# Redesigning a nanobody against a CheY-like chemotaxis protein

The target is a CheY-like chemotaxis protein from Leeuwenhoekiella aestuarii.

Target sequence: MEIEILIVDDDPIFHLMISNLLKNLGVSKIKSILDPKEGLNYLLTHKDVPDILFLDINMPKLSGWQLLDSLNNSKVDLLSMKIYIVTSSIDKYDKDKSKEYNIVNFLNKPLKPNTLRKIVVEF

Starting nanobody, numbered sequentially along the chain: QVQLVESGGGLVQAGGSLRLSCTASGRIDDNFLWAWFRQAPGKEREFLATVLVEDDRIYYMDSVKGRFTISRDKGKNTVYLQMDSLKPEDTAVYYCTAIFVPNMEEAYWGQGTQVTVSS

Predicted complex (target, then binder):
């Protein structure tokens, strides 16, 4: 598969889990970034946005919402990228905030293999 | 270049135990995690367990939680996988890896060791 996926999450365990599942689905273009500031810089400076972004909300130094706010103030085309928020819990503020950025869906940790399969197959 | 050498595989009866070892030829520092994967015939490689060198945080996948125990010997650059209550479906080639946490891309991999669980 030629789908390009970026994962921004401060937990290395999450990267192990999701990368293993995605590779088993045939995805070969997976970029893992743990530092949200590096994730933001990658998106601001990389010439092609990834097809899919898996983004954690609760990260030290820079939250997922702060990352999206910074991108929204830039020239990056957020609408061309499918954004999934991945978190351990979702409150009303998070759901309301997600509508501002055309978030495709909220996904609870831990991610289920069938959930990822549907995302990759439907892309 | 760091090399990982695995040992401890073999044939065991269902319900039995095995202890896998993996030793690195050079230091695996706080920027790395250790992980165990396995690959059964005709199946994709499966992540099993990890330990982060920085803080010794451990995680197990549900398929092995409660039966497998990951541990390490800091002084010997060695990670272990204690496998108890083995089942025929645990039959696979087991791989250790040391993965560079900052990018999750750079990794050292062992050659694999066969584990066969007979019924």
């Amino acid at each position: 598969m030629e789908i390009e996926i970026l994962i921004v999450d401060d937990d290395p365990i999450f990267h192990l889990m999701i990368s293993n599942l995605l590779k088993n689905l045939g995805v070969s273009k997976i970029k893992s970034i743990l530092d949200p500031k590096e994730g933001l810089n990658y998106l601001l400076t990389h010439k092609d946005v990834p097809d899919i972004l898996f983004l954690d909300i609760n990260m030290p130094k820079l939250s997922g919402w702060q990352l999206l706010d910074s991108l929204n103030n830039s020239k990056v085309d957020l609408l061309s990228m499918k954004i999934y928020i991945v978190t351990s819990s979702i409150d009303k503020y998070d759901k309301d905030k997600s509508k501002e950025y055309n978030i495709v869906n909220f996904l609870n940790k831990p991610l289920k293999p069938n959930t990822l399969r549907k995302i990759v197959v439907e892309f | 270049q760091v090399q990982l050498v695995e040992s401890g595989g073999g044939l065991v009866q269902a319900g039995g135990s095995l202890r896998l070892s993996c030793t690195a030829s050079g230091r695996i520092d706080d920027n790395f995690l250790w992980a165990w994967f396995r690959q059964a015939p005709g199946k994709e490689r499966e992540f099993l367990a990890t330990v982060l060198v920085e803080d010794d945080r451990i995680y197990y996948m549900d398929s092995v939680k409660g039966r497998f125990t990951i541990s390490r010997d800091k002084g010997k650059n060695t990670v272990y996988l204690q496998m108890d209550s083995l089942k025929p479906e645990d039959t696979a080639v087991y791989y250790c890896t040391a993965i560079f946490v900052p990018n999750m891309e750079e990794a050292y991999w062992g050659q694999g060791t066969q584990v066969t669980v007979s019924s």

All structures and effects described here come from computation, and none is measured in an experiment.

## Mutant 1

Q: What does R57I/M104K do to the starting nanobody?

A: It ranks far lower and yields no reliable binding pose. In the starting design, R57 in CDR2 forms a salt bridge with the target's D11 and rests against its I13, while M104 in CDR3 lies across target P12, H15, L16 and S32. Isoleucine cannot make that bridge, and lysine brings charge to a partly hydrophobic patch, so either could be responsible. The starting design remains the baseline.

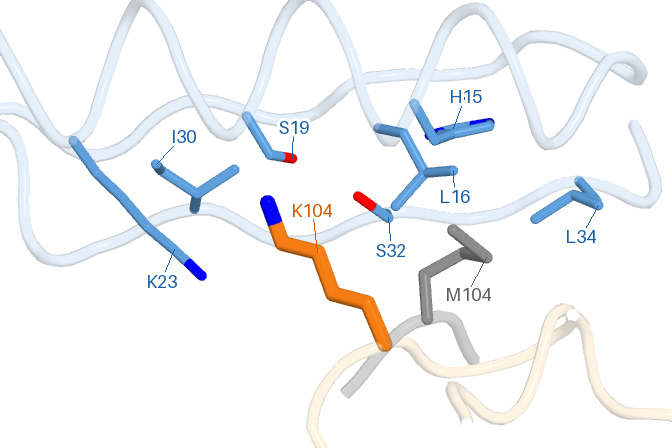
M104K, laid onto the earlier pose near target H15, L16, S32 and L34, with the old side chain gray, the new one orange and target residues blue. Each close-up shows one of several predicted models, with close polar atoms joined by dashes; the discussion ignores those that don't recur across predictions.

## Mutant 2

Q: How does R57N/N103D compare with the baseline?

A: It comes out behind in the prediction. The short, neutral N57 loses the bridge to target D11 and only grazes target I13. CDR3 position 103 brushes the target's S32 with either side chain, so the lost bridge is the likelier cause, though the two replacements are not separated.

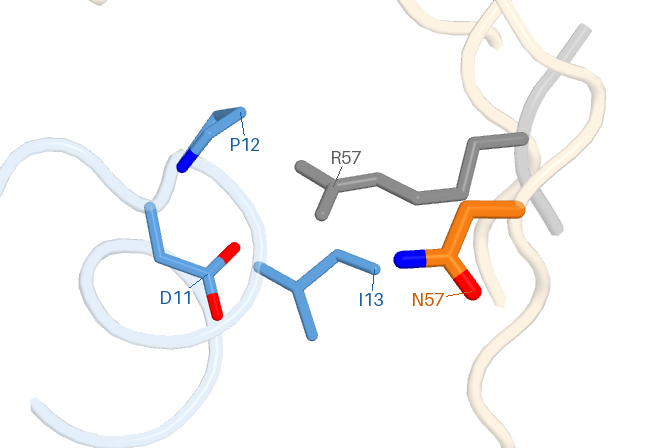
R57N beside target D11, P12 and I13.

## Mutant 3

Q: What is the effect of E54K/Y59D, both in CDR2?

A: The predicted effect is positive, and this becomes the baseline. Position 54 reverses its charge without engaging the target, and D59 keeps the tyrosine's contacts with target I13 and M17. Framework M61 now reaches the target's M17 and L21, while M104 lets go of its H15. The smaller residue at 59 may let the framework settle closer, but neither replacement can be credited alone.

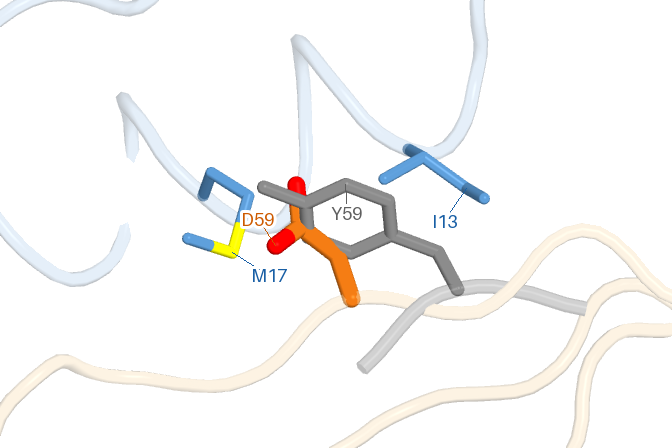
Y59D next to target I13 and M17.

## Mutant 4

Q: What happens with D59Y/I99V?

A: The ranking is essentially unchanged, so the baseline stays. The restored tyrosine meets the same target residues, I13 and M17, while V99 in CDR3 loses isoleucine's faint touch on target L16. Other contacts are traded: the binder's E44 and R45 backbone pick up target N24 and M104 regains target H15, but F47 leaves target N20 and M61 leaves target L21. Aspartate at 59 therefore seems dispensable, at least alongside V99.

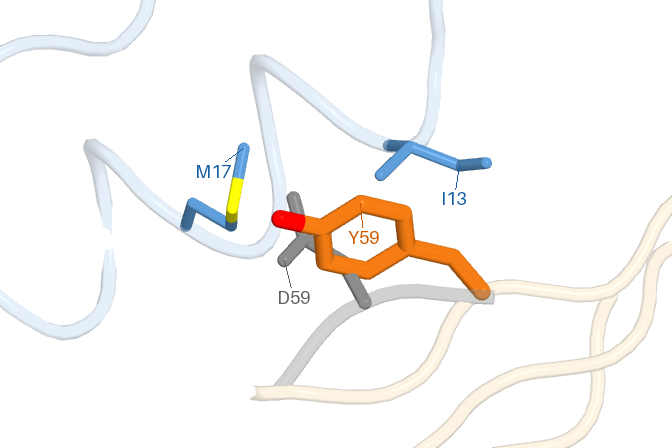
D59Y with target I13 and M17.

## Mutant 5

Q: How does I99G fare?

A: It is predicted to be very damaging. The light contact with target L16 disappears, and the binder's L33 shifts from that leucine to target P12 as F37 moves in. D59 also loses target I13, and M61 loses target M17. Since V99 gives up the same light contact in a tolerated mutant, glycine probably does more, leaving a cavity or loosening the base of CDR3.

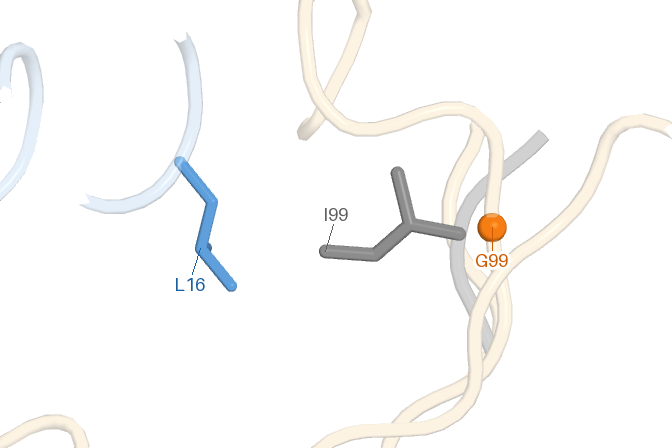
I99G near target L16.

## Mutant 6

Q: Where does R57N/V101L land?

A: Far behind the baseline, with no trustworthy pose predicted. R57 can no longer pair with target D11, and V101, which sits against target P12, becomes bulkier. N57 still allows a pose in mutant 2, so leucine may add crowding at the proline, although the two mutants differ elsewhere too.

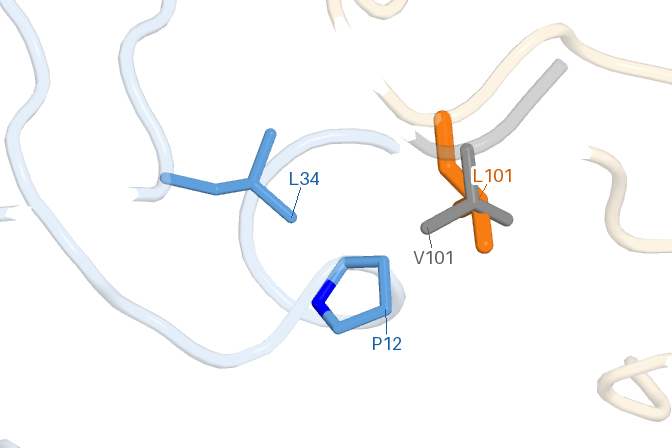
V101L alongside target P12 and L34.

## Mutant 7

Q: What does M104V do on its own?

A: It ranks much worse. The baseline's methionine leans on target P12, whereas valine only skims the target's S32 and L34. The binder's L33 and F37 gain contacts, but M61 comes away from target M17 and L21. Valine is hydrophobic too, so its short, branched shape is the likely problem.

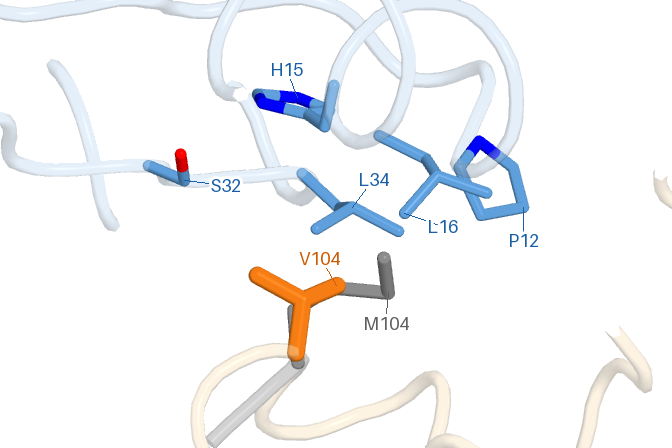
M104V among target P12, H15, L16, S32 and L34.

## Mutant 8

Q: And M104E?

A: The predicted effect is strongly negative. Glutamate keeps the contact with target P12 and adds target L34, and the binder's F47 gains a backbone hydrogen bond to target N20. Reach alone is evidently not enough: pressing a carboxylate against nonpolar residues probably costs more in lost hydration than the contacts return.

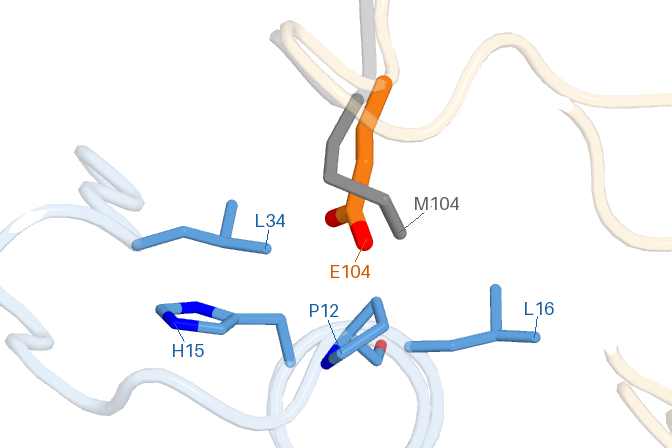
M104E facing target P12, H15, L16 and L34.

## Mutant 9

Q: How does R57Y/M104L rank?

A: Much lower, and the nanobody adopts a different pose. Y57 holds neither of arginine's target partners, D11 and I13. L104 trades the target's P12 for its H15, S32 and L34. Leucine is a conservative substitute for methionine, but with the salt bridge also gone, its own effect cannot be read.

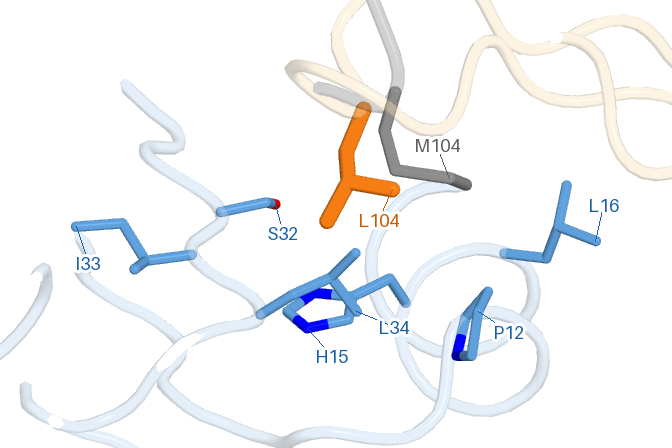
M104L amid target P12, H15, L16, S32 and L34.

## Mutant 10

Q: What is the outcome of M104N?

A: It comes out well behind in the prediction. Asparagine leaves target P12 and makes only glancing contact with the target's H15, S19 and S32. The binder's F37 and E44 find new contacts, but M61 loses target M17 and L21, as it does with V104. This site appears to need both length and nonpolar character, and asparagine offers neither.

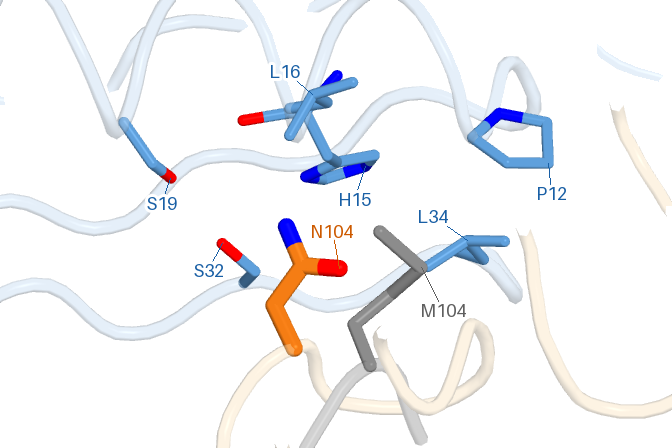
M104N with target P12, H15, L16, S19, S32 and L34.

## Mutant 11

Q: What follows from L33T/L52I?

A: The pair ranks far worse. In CDR1, T33 keeps just a trace of leucine's contact with target L16. In CDR2, I52 retains target P12 and adds target I13. The binder's F47 and M104 also gain contacts, while M61 loses target L21. Poorer coverage of target L16 is a plausible cause, though isoleucine's different branching could contribute.

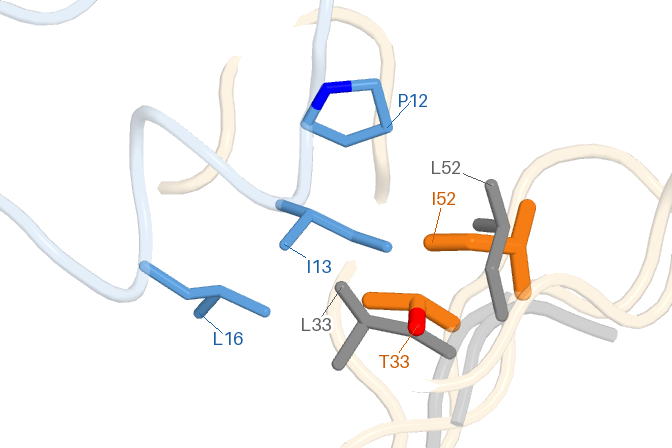
L52I and L33T against target P12, I13 and L16.

## Mutant 12

Q: What does P102T do in CDR3?

A: It comes out ahead in the prediction and is carried forward. Proline lightly touches target L34, while threonine makes no lasting contact. The binder's L33 now covers target P12 as well as L16, and D59 slips off target I13. Removing proline's backbone constraint may help the loop settle, but the contacts offer no clear explanation.

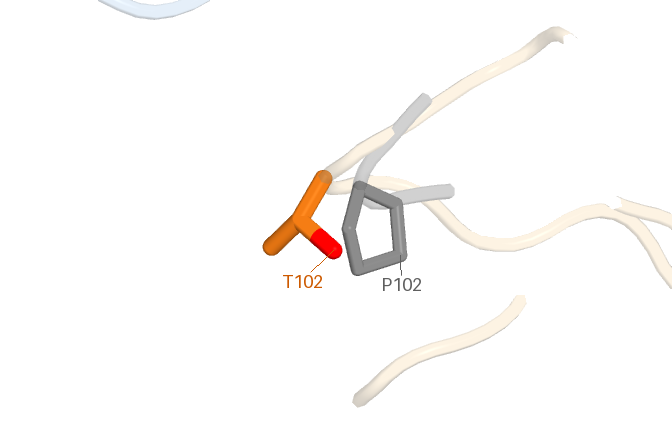
P102T, with no target residue close enough to be drawn.

## Mutant 13

Q: How does E106Y, further along CDR3, compare?

A: It is predicted to be highly damaging. Neither glutamate nor tyrosine engages the target here, so the contacts do not explain the drop. The large ring might disturb the loop's own shape.

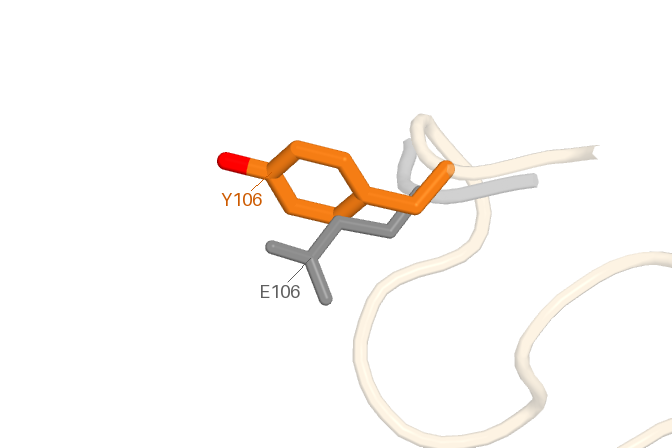
E106Y, with no target residue within drawing range.

## Mutant 14

Q: What is the effect of L33Q?

A: It ranks lower. Glutamine meets the same target residues as leucine, P12 and L16, but the binder's M104 loses its hold on that proline. A polar amide is probably a poorer partner for these nonpolar side chains, even when it reaches them.

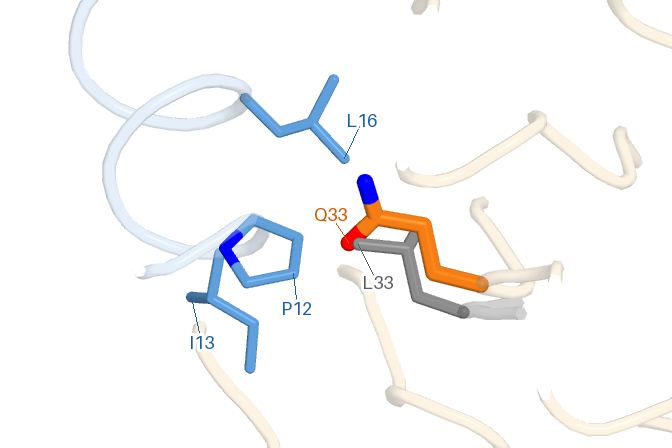
L33Q by target P12, I13 and L16.

## Mutant 15

Q: What about E106V?

A: This replacement is predicted to be advantageous and joins the baseline. Valine stays clear of the target, as glutamate does, but the binder's M104 gains contact with target S32. Tyrosine also removes the charge and fares badly, so a compact side chain that helps position CDR3 is a more plausible reason than charge removal alone.

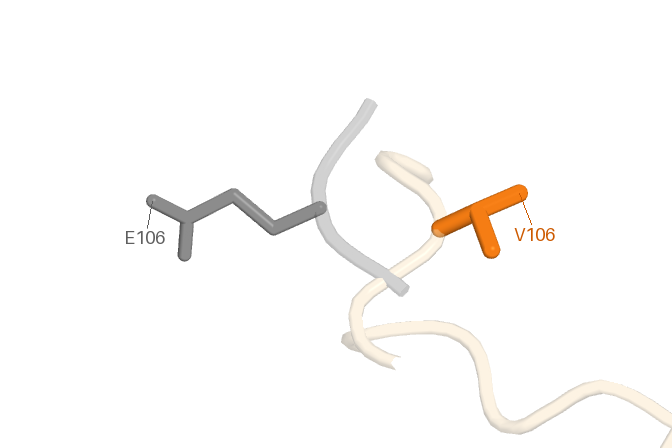
E106V, with the old binder laid onto the new pose and no target residue near enough to show.

## Mutant 16

Q: How does N103L fare?

A: The predicted effect is negative. Asparagine brushes the target's S32 and L34, and leucine keeps neither contact. Such light touches may not account for the result, and asparagine could also suit the turn of the loop better.

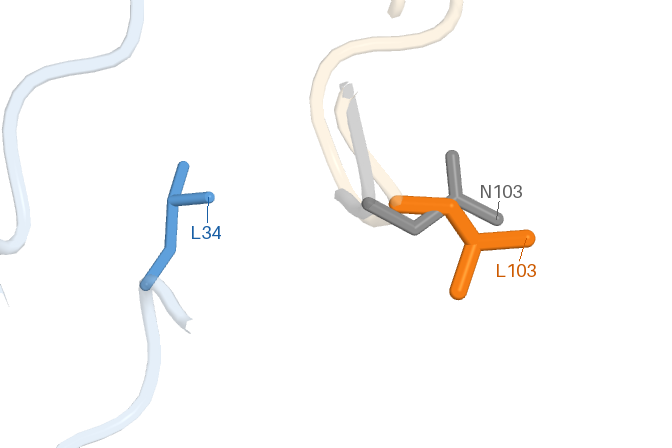
N103L near target L34.

## Mutant 17

Q: What does L52P do?

A: It ranks far lower. The baseline's leucine rests against target I13, and proline loses that contact without making another. Proline also constrains the backbone and lacks an amide hydrogen, so it may distort CDR2, the loop that presents R57.

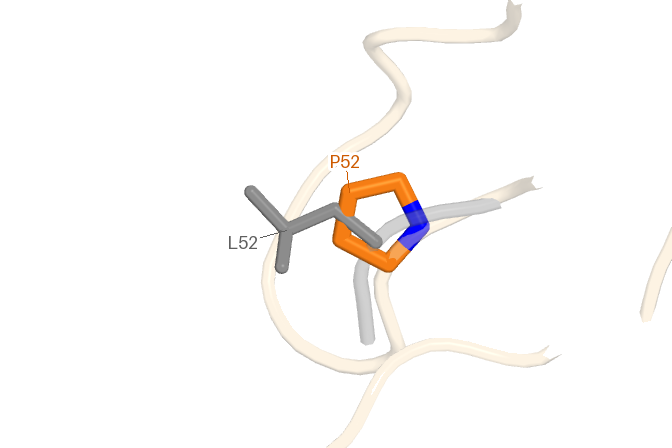
L52P, with the old binder laid onto the new pose and no target residue close enough to appear.

## What this target wants from a binder

The best design overall is mutant 15, which carries E54K/Y59D/P102T/E106V. It ranks far higher than the starting nanobody, and its interface is predicted with confidence.

Final sequence: QVQLVESGGGLVQAGGSLRLSCTASGRIDDNFLWAWFRQAPGKEREFLATVLVKDDRIDYMDSVKGRFTISRDKGKNTVYLQMDSLKPEDTAVYYCTAIFVTNMEVAYWGQGTQVTVSS

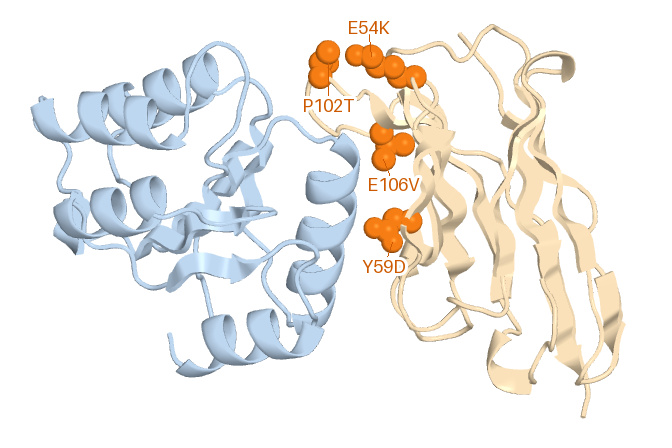
The whole final complex, with the target pale blue, the binder pale orange and side chains that differ from the start as orange spheres.

The predictions favor nonpolar coverage of the target's helical patch at P12, I13, L16, M17 and L21. The binder's L33, F47, T50, I99 and M104 surround target L16, while V101 meets target P12, L52 meets target I13, and M61 meets target M17 and L21. Position 104 is best served by long, flexible methionine, which in the final design also reaches target H15, S32 and L34. Leucine is favored at 33 and 52, and 99 appears to need an aliphatic side chain.

At the edge of the patch, the predictions favor keeping R57 paired with target D11. Every mutant lacking it ranks worse, although each carries a second replacement. Position 59 seems to accept aspartate or tyrosine, and away from direct contact, threonine at 102 and valine at 106 are preferred.

The replacements to avoid, on these predictions, are short or charged residues at 104, polar ones at 33, glycine at 99, proline at 52, leucine at 103 and tyrosine at 106.